The target is the condensin complex subunit 1 C-terminal domain-containing protein from Thermococcus paralvinellae.

Target sequence: MIFPFLLVFSRTDVVIDRDGIRKDLKGWNFQDVIKIASQYEKGFRVLVELLDDYDSTVRKNALYVIQDLIKENLIDGKRLKLALEKIIKLADDPDESVSLRAIETLNLILEKVELDPESYEMVTNALMKIVKSGKARFERIRS

Starting minibinder sequence: NRRRRERYYLNIFRNLLDQIIQLKRQISAIREAAPDPNDPEAKAKIREKYEEILALFDQAYAAYEELKKVMQ

Here is the predicted structure of the unmutated complex.
Amino acid sequence: MIFPFLLVFSRTDVVIDRDGIRKDLKGWNFQDVIKIASQYEKGFRVLVELLDDYDSTVRKNALYVIQDLIKENLIDGKRLKLALEKIIKLADDPDESVSLRAIETLNLILEKVELDPESYEMVTNALMKIVKSGKARFERIRS
Amino acid sequence: NRRRRERYYLNIFRNLLDQIIQLKRQISAIREAAPDPNDPEAKAKIREKYEEILALFDQAYAAYEELKKVMQ
Repeated sequence: MIFPFLLVFSRTDVVIDRDGIRKDLKGWNFQDVIKIASQYEKGFRVLVELLDDYDSTVRKNALYVIQDLIKENLIDGKRLKLALEKIIKLADDPDESVSLRAIETLNLILEKVELDPESYEMVTNALMKIVKSGKARFERIRS
Repeated sequence: NRRRRERYYLNIFRNLLDQIIQLKRQISAIREAAPDPNDPEAKAKIREKYEEILALFDQAYAAYEELKKVMQ
């Protein structure tokens, strides 16, 4: 029989502070964000929402945290699926730092993450559309 | 076998995309380091990297077409 005192200690909840996460991303302070996003589904969902932030530094740094979660094997394909459509949208971001990091993130996902067939097709199709449109754009810039 | 060929062409495609990303970042670095936006040495280096990017897009497209054939 487990002592009630131990159950009380194990019931301490972590507060998910969206404004704190956003401030940390904007300030380039990632350790707490990585921890919260890896340990708590709600923490990761906040990170995914911040991919739509109006500040390009926040969008770019949210992508950085996602990349770090992937590199450290702290996230799987099921959870990443929540973010895929937003990451794909960011590959067309008007801020080039953001769009390059989004493309890099999709490429890293294909390298390191086991995706279900739907997600795999979504990512590969998105990258191919980027290749086709990029080729056409660079051909027009030539001069 | 088919799975091995799929991984082969996927890896070529991915590596070409990584090279394109790195070249675009190098262009940004050249612009940032240049004494002014019209520096002729910086502009020449940037144009050279644009041509490299165009060639890499062609290769990435070709690798993707091979990947599609293997997946059929």

All structures and binding effects described here are computed predictions, not experimental findings.

Problem 1. What does I21K, in the binder's first helix, do to the interaction?

Solution. It is predicted to be strongly deleterious. Binder Ile21 rests against target Ile103 and Glu104, whereas the lysine variant cannot be placed reliably on the target. Despite the nearby glutamate, this spot probably needs a nonpolar side chain. The starting design remains the parent sequence.

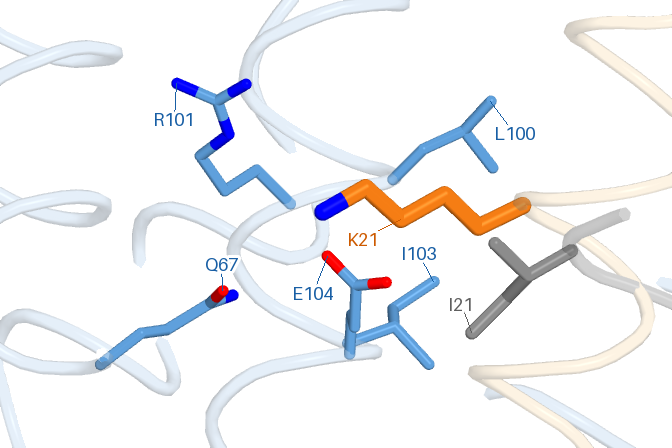
I21K laid onto the parent's pose, with the old side chain gray, the new one orange, and target residues, including Leu100, Ile103 and Glu104, blue. In every panel, a dashed line is a polar contact in that particular model; only those that persist from model to model count as bonds in the text.

Problem 2. How does the binder fare with R14Q and L17W together in the first helix?

Solution. The modelled interaction gets much weaker, with no dependable pose. In the parent, binder Arg14 hydrogen-bonds to target Asn107 and forms a salt bridge with Glu111, while binder Leu17 lies against target Asn107 and Leu127. Lost charge, added bulk or both could be responsible. Neither mutation is kept.

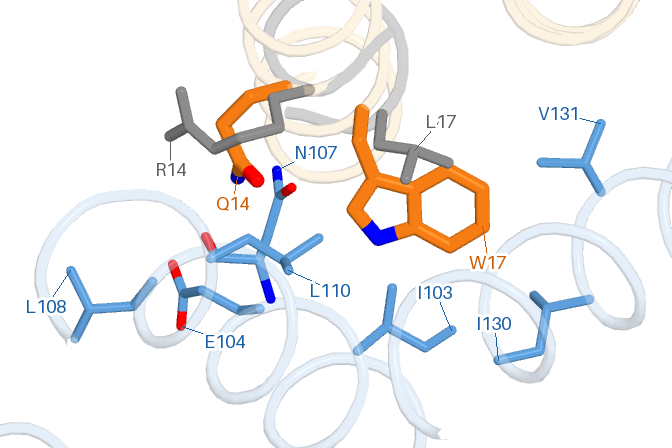
R14Q and L17W laid onto the parent's pose near target Asn107, Leu110 and Val131.

Problem 3. What happens with I21R?

Solution. This mutation is predicted to be highly deleterious and is dropped. As with lysine, the binder's position becomes uncertain. Both long, positive side chains seem to be poor substitutes for a compact hydrophobic one against target Ile103.

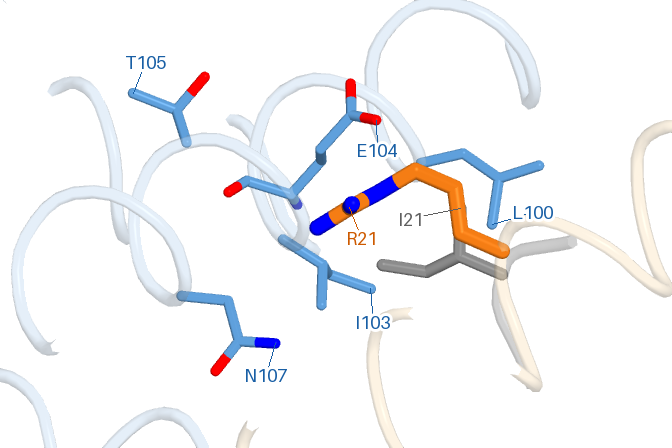
I21R laid onto the parent's pose near target Ile103, Glu104 and Asn107.

Problem 4. What is the effect of R14S?

Solution. The modelled interaction weakens sharply. Binder Ser14 still hydrogen-bonds to target Asn107, but loses arginine's packing against Asn107, Leu110 and Glu111, along with the salt bridge. A new contact between binder Leu10 and target Leu110 does not compensate. Arginine's reach and charge appear to matter, and it stays.

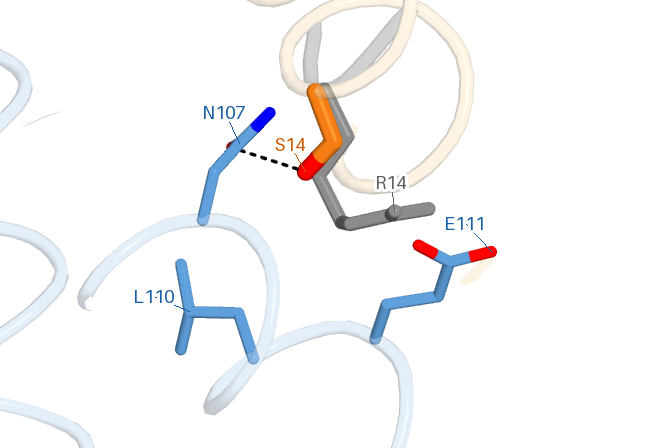
R14S beside target Asn107, Leu110 and Glu111.

Problem 5. How does R14D compare with the parent sequence?

Solution. A strongly deleterious effect is predicted, and no trustworthy pose emerges. Aspartate is short and would bring a negative charge toward target Glu111, plausibly turning attraction into repulsion. The parent is unchanged.

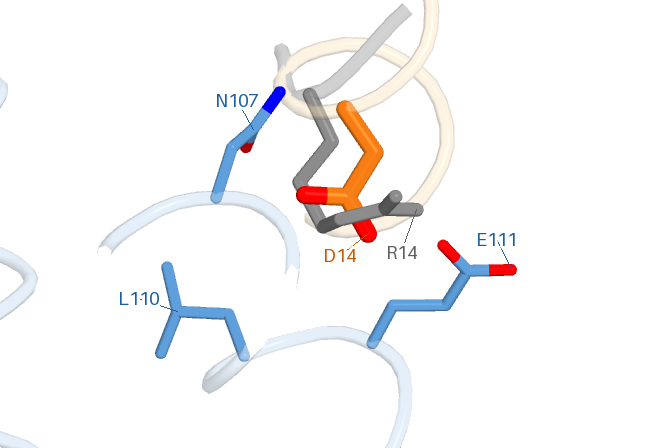
R14D laid onto the parent's pose near target Asn107, Leu110 and Glu111.

Problem 6. What does Y50I do in the binder's second helix?

Solution. It is predicted to be beneficial. Binder Tyr50 touches target Phe138 and Ile141, while isoleucine touches only Phe138, and binder Lys24 now lies near the like charge of target Arg137. These contacts do not explain the gain, though a smaller, wholly nonpolar side chain may fit better beside Phe138. Y50I joins the parent sequence.

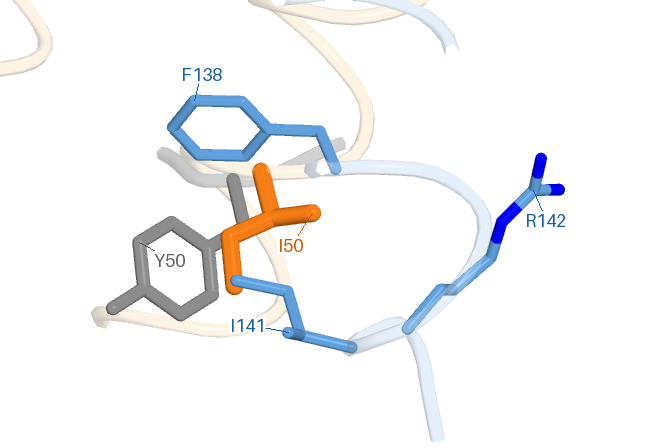
Y50I beside target Phe138, Ile141 and Arg142.

Problem 7. What follows from L17G in the first helix?

Solution. The modelled interaction gets far weaker. Glycine gives up leucine's packing on target Asn107 and Leu127. Binder Phe13 also leaves target Val131, and binder Arg14 loses its backbone-mediated hydrogen bonds with target Asn107. New contacts elsewhere, including a salt bridge from binder Lys24 to target Glu96, do not rescue it. Glycine probably leaves a gap and loosens the helix, so Leu17 stays.

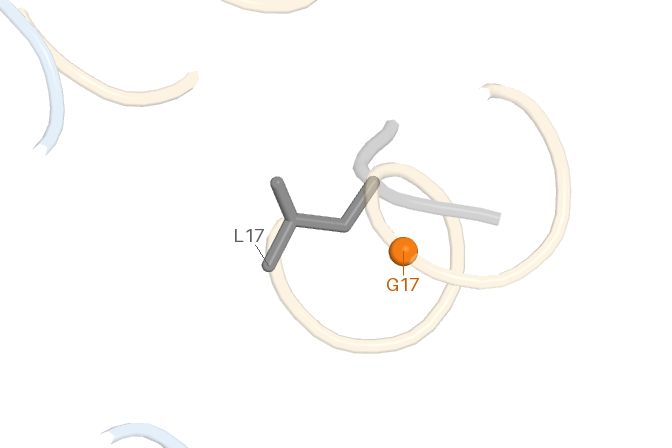
L17G, with the parent binder laid onto the variant's pose.

Problem 8. How does K24R, further along the first helix, affect the design?

Solution. The modelled interaction gets much stronger. Binder Arg24 retains lysine's packing on target Leu100 and Phe138 and adds a salt bridge to Glu96, although it remains near the positive Arg137. Its longer side chain and broad charged tip likely let it reach the glutamate while covering the hydrophobic patch. K24R is carried forward.

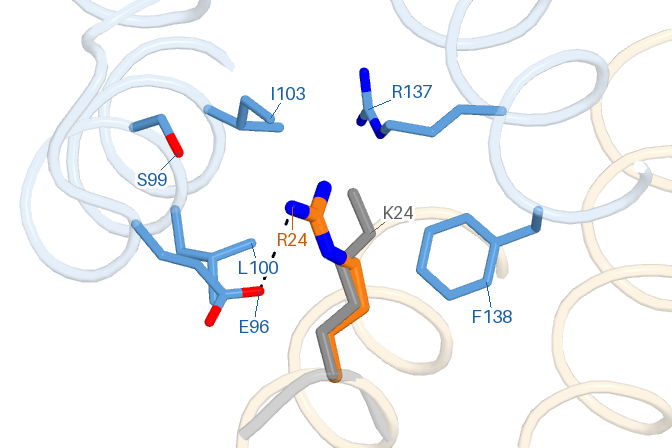
K24R among target Glu96, Leu100, Arg137 and Phe138.

Problem 9. What is the result of L10F, early in the first helix?

Solution. It is predicted to be severely deleterious. Binder Phe10 keeps leucine's contact with target Tyr120 and adds Leu110. However, binder Ala60 and Tyr64 lose their packing on target Val131 and Thr124, respectively, and binder Ser28 loses a hydrogen bond to target Glu96. The bulky ring may shift how the helices sit. The round leaves the parent unchanged.

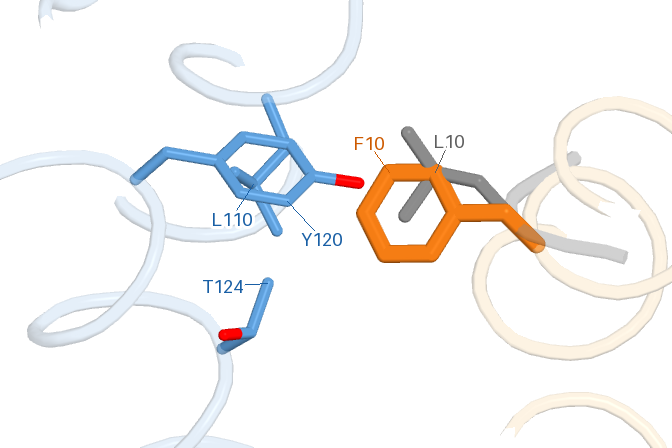
L10F beside target Leu110, Tyr120 and Thr124.

Problem 10. What happens when F13Q in the first helix is combined with Y64F in the second?

Solution. The pair greatly weakens the modelled interaction and is discarded. Binder Phe13 covers target Leu127 and Val131, but glutamine only grazes Leu127. Binder Phe64 still meets target Met128, yet lacks tyrosine's packing on Thr124 and hydrogen bond to Asn125. The loss of hydrophobic cover, of the hydroxyl, or of both could explain the result.

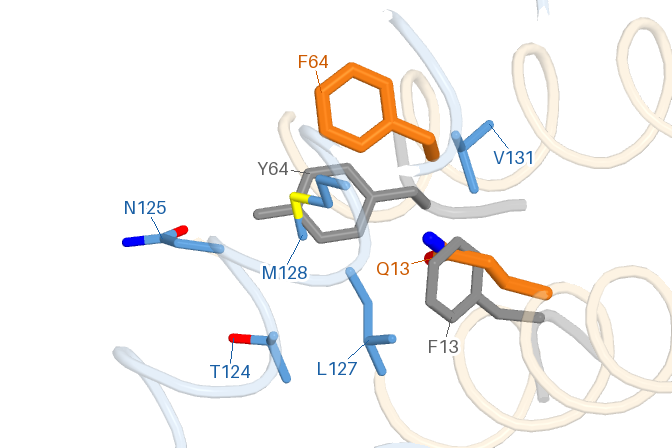
F13Q and Y64F near target Thr124, Asn125, Leu127, Met128 and Val131.

Problem 11. What does R14S do now that the parent sequence carries Y50I and K24R?

Solution. It is again predicted to be deleterious, though less drastically. Serine hydrogen-bonds to target Asn107 but forfeits the packing and the Glu111 salt bridge, and binder Leu10 trades target Tyr120 for Leu110. The earlier gains may cushion the loss. Arg14 is retained.

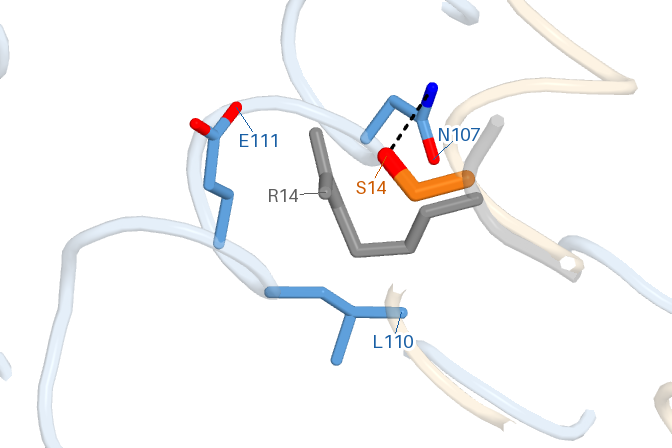
R14S in the updated parent, beside target Asn107, Leu110 and Glu111.

Problem 12. How do I53L and F57Y, both in the second helix, change the interaction?

Solution. Together they are predicted to be beneficial. Binder Leu53 keeps isoleucine's contact with target Phe138. Binder Tyr57 lies on target Val131, Gly134 and Lys135 as phenylalanine does, but no longer on Phe138. Nearby, binder Ile50 gains target Ile141, and binder Leu54 gains target Lys135. Better packing may outweigh the loss of the hydrogen bond from binder Ser28 to target Glu96 and the approach of binder Arg31 to target Arg137. Neither mutation can be credited alone, and both enter the parent sequence.

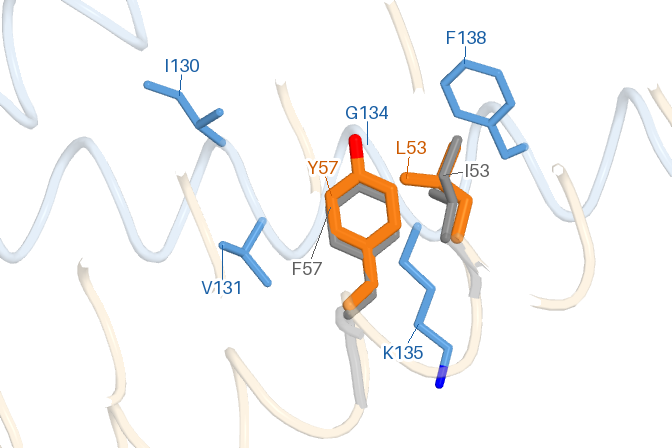
I53L and F57Y near target Val131, Gly134, Lys135 and Phe138.

Problem 13. What comes of D18Q in the first helix with L67H in the second?

Solution. The combination is predicted to be neutral. Binder Gln18 loses aspartate's hydrogen bond to target Asn107, while binder His67 forms one with target Tyr120, which leucine only brushes. Binder Tyr64 switches its hydrogen bond from target Asn125 to Thr124, and binder Met71 leaves target Tyr120. Gains and losses may cancel, and the parent stands.

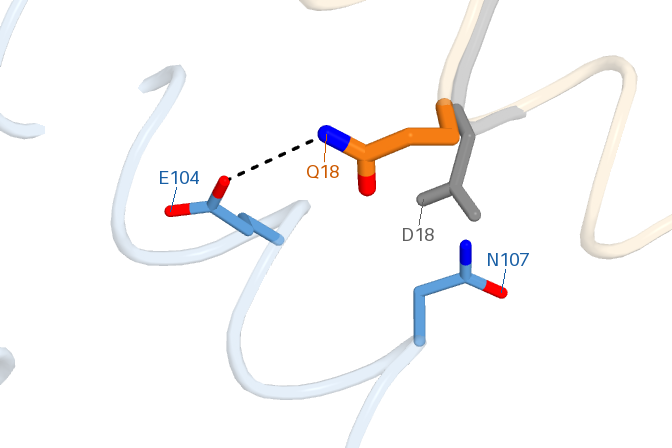
D18Q beside target Glu104 and Asn107.

Problem 14. What is the effect of Y61E and K68L in the second helix?

Solution. The modelled interaction is essentially unchanged. Binder Glu61 still touches target Met128, exchanging tyrosine's packing on Lys132 for a salt bridge with Lys135, apparently an even trade. Binder position 68 has no lasting target contact with either side chain. Neither mutation is adopted.

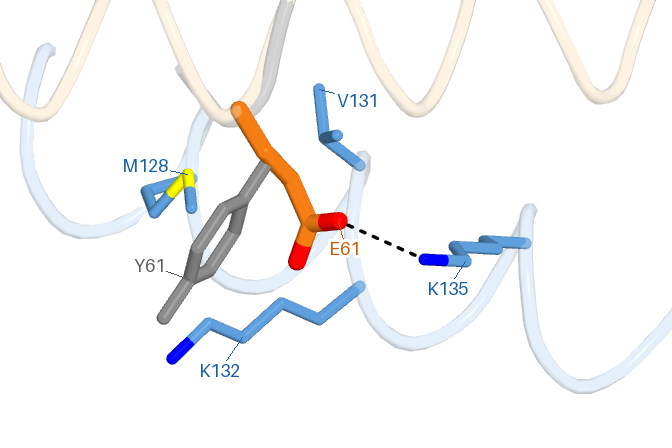
Y61E among target Met128, Lys132 and Lys135.

Problem 15. What does M71R do at the end of the second helix?

Solution. Its predicted effect is neutral. Binder Arg71 lies on target Tyr120, as methionine does, and adds a salt bridge to Glu121. At the helix end this pair is probably exposed to water, where it would be worth little. Met71 stays.

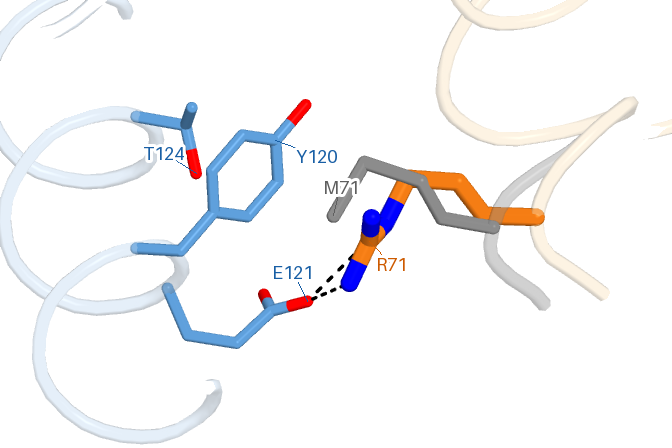
M71R beside target Tyr120, Glu121 and Thr124.

Problem 16. How does the design respond to E6I, near the start of the first helix?

Solution. The modelled interaction stays about the same. Binder Glu6 hydrogen-bonds to target Tyr120, whereas isoleucine hardly reaches it, suggesting that this bond contributes little. The parent is retained.

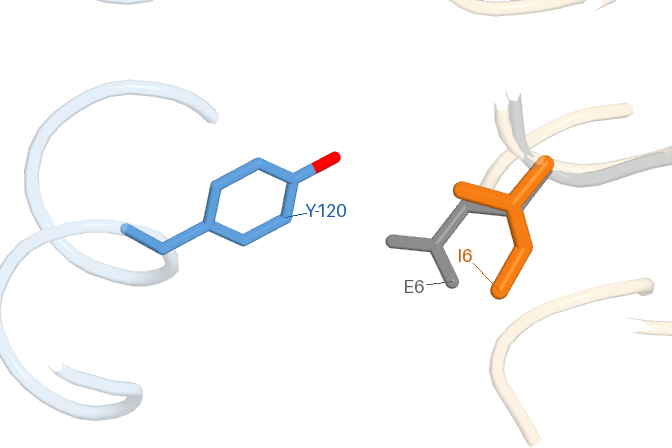
E6I beside target Tyr120.

Problem 17. What happens with R14W and R24I together in the first helix?

Solution. The modelled interaction becomes much weaker. Binder Trp14 keeps a backbone hydrogen bond to target Asn107 and touches Glu111, and binder Ile24 still covers target Leu100 and Phe138. However, the salt bridges to Glu111 and Glu96 vanish, as does binder Asp18's hydrogen bond to target Asn107. New packing by binder Leu10 and Phe13 on target Leu110 does not compensate. The lost charges are a likely cause, though this round cannot apportion the effect. Both arginines stay.

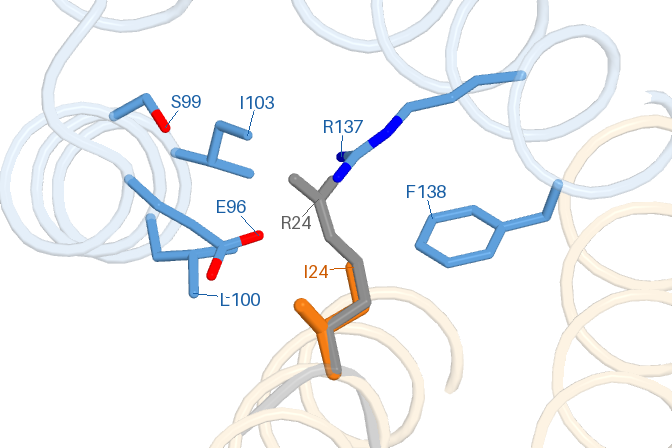
R24I among target Glu96, Leu100, Arg137 and Phe138.

Problem 18. What results from pairing R47M with M71R in the second helix?

Solution. The pair is predicted to be neutral. Binder Met47 leans on target Arg142, whereas Arg47 has no persistent target contact, and binder Arg71 again pairs with target Glu121. Since M71R alone is neutral, the methionine contact seems to add little. Neither mutation is kept.

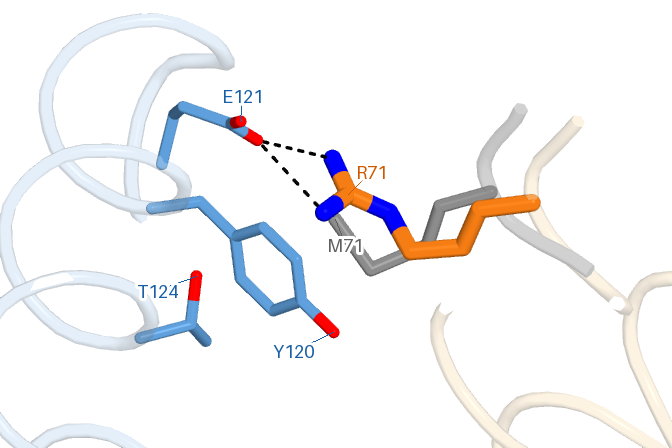
M71R, from the variant that also carries R47M, beside target Tyr120, Glu121 and Thr124.

The best design comes from round 12 and carries K24R, Y50I, I53L and F57Y. Its modelled interaction is much stronger than that of the starting design, and its interface is predicted with confidence.

Final sequence: NRRRRERYYLNIFRNLLDQIIQLRRQISAIREAAPDPNDPEAKAKIREKIEELLALYDQAYAAYEELKKVMQ

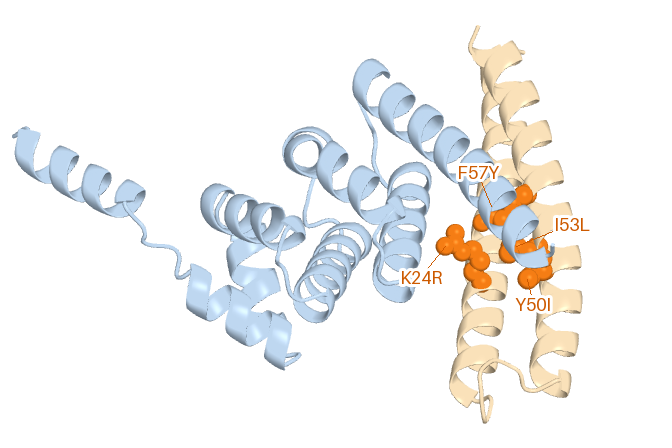
The whole final complex, with the target pale blue, the binder pale orange and the side chains that differ from the start as orange spheres.

Against this helical target surface, the predictions favor a hydrophobic core flanked by well-placed arginines. On the binder's first helix, Leu17 and Ile21 cover target Leu127 and Ile103, and Phe13 lies on Leu127 and Val131, although position 13 is changed only in combination. Binder Arg14 joins target Asn107 and Glu111, and binder Arg24 pairs with target Glu96 while covering Leu100 and Phe138. On the second helix, the predictions favor isoleucine at position 50 and the combination of Leu53 and Tyr57, along the target patch from Val131 to Ile141.

They disfavor positive charge at binder position 21, glycine at 17, phenylalanine at 10, short or acidic side chains at 14, and stripping both key arginines. The mutations tried at positions 6, 18, 47, 61, 67, 68 and 71, several of them only in pairs, leave predicted binding about the same, even when they add a salt bridge. The predictions favor preserving the core and using charges that can both pack against the target and reach an opposite charge.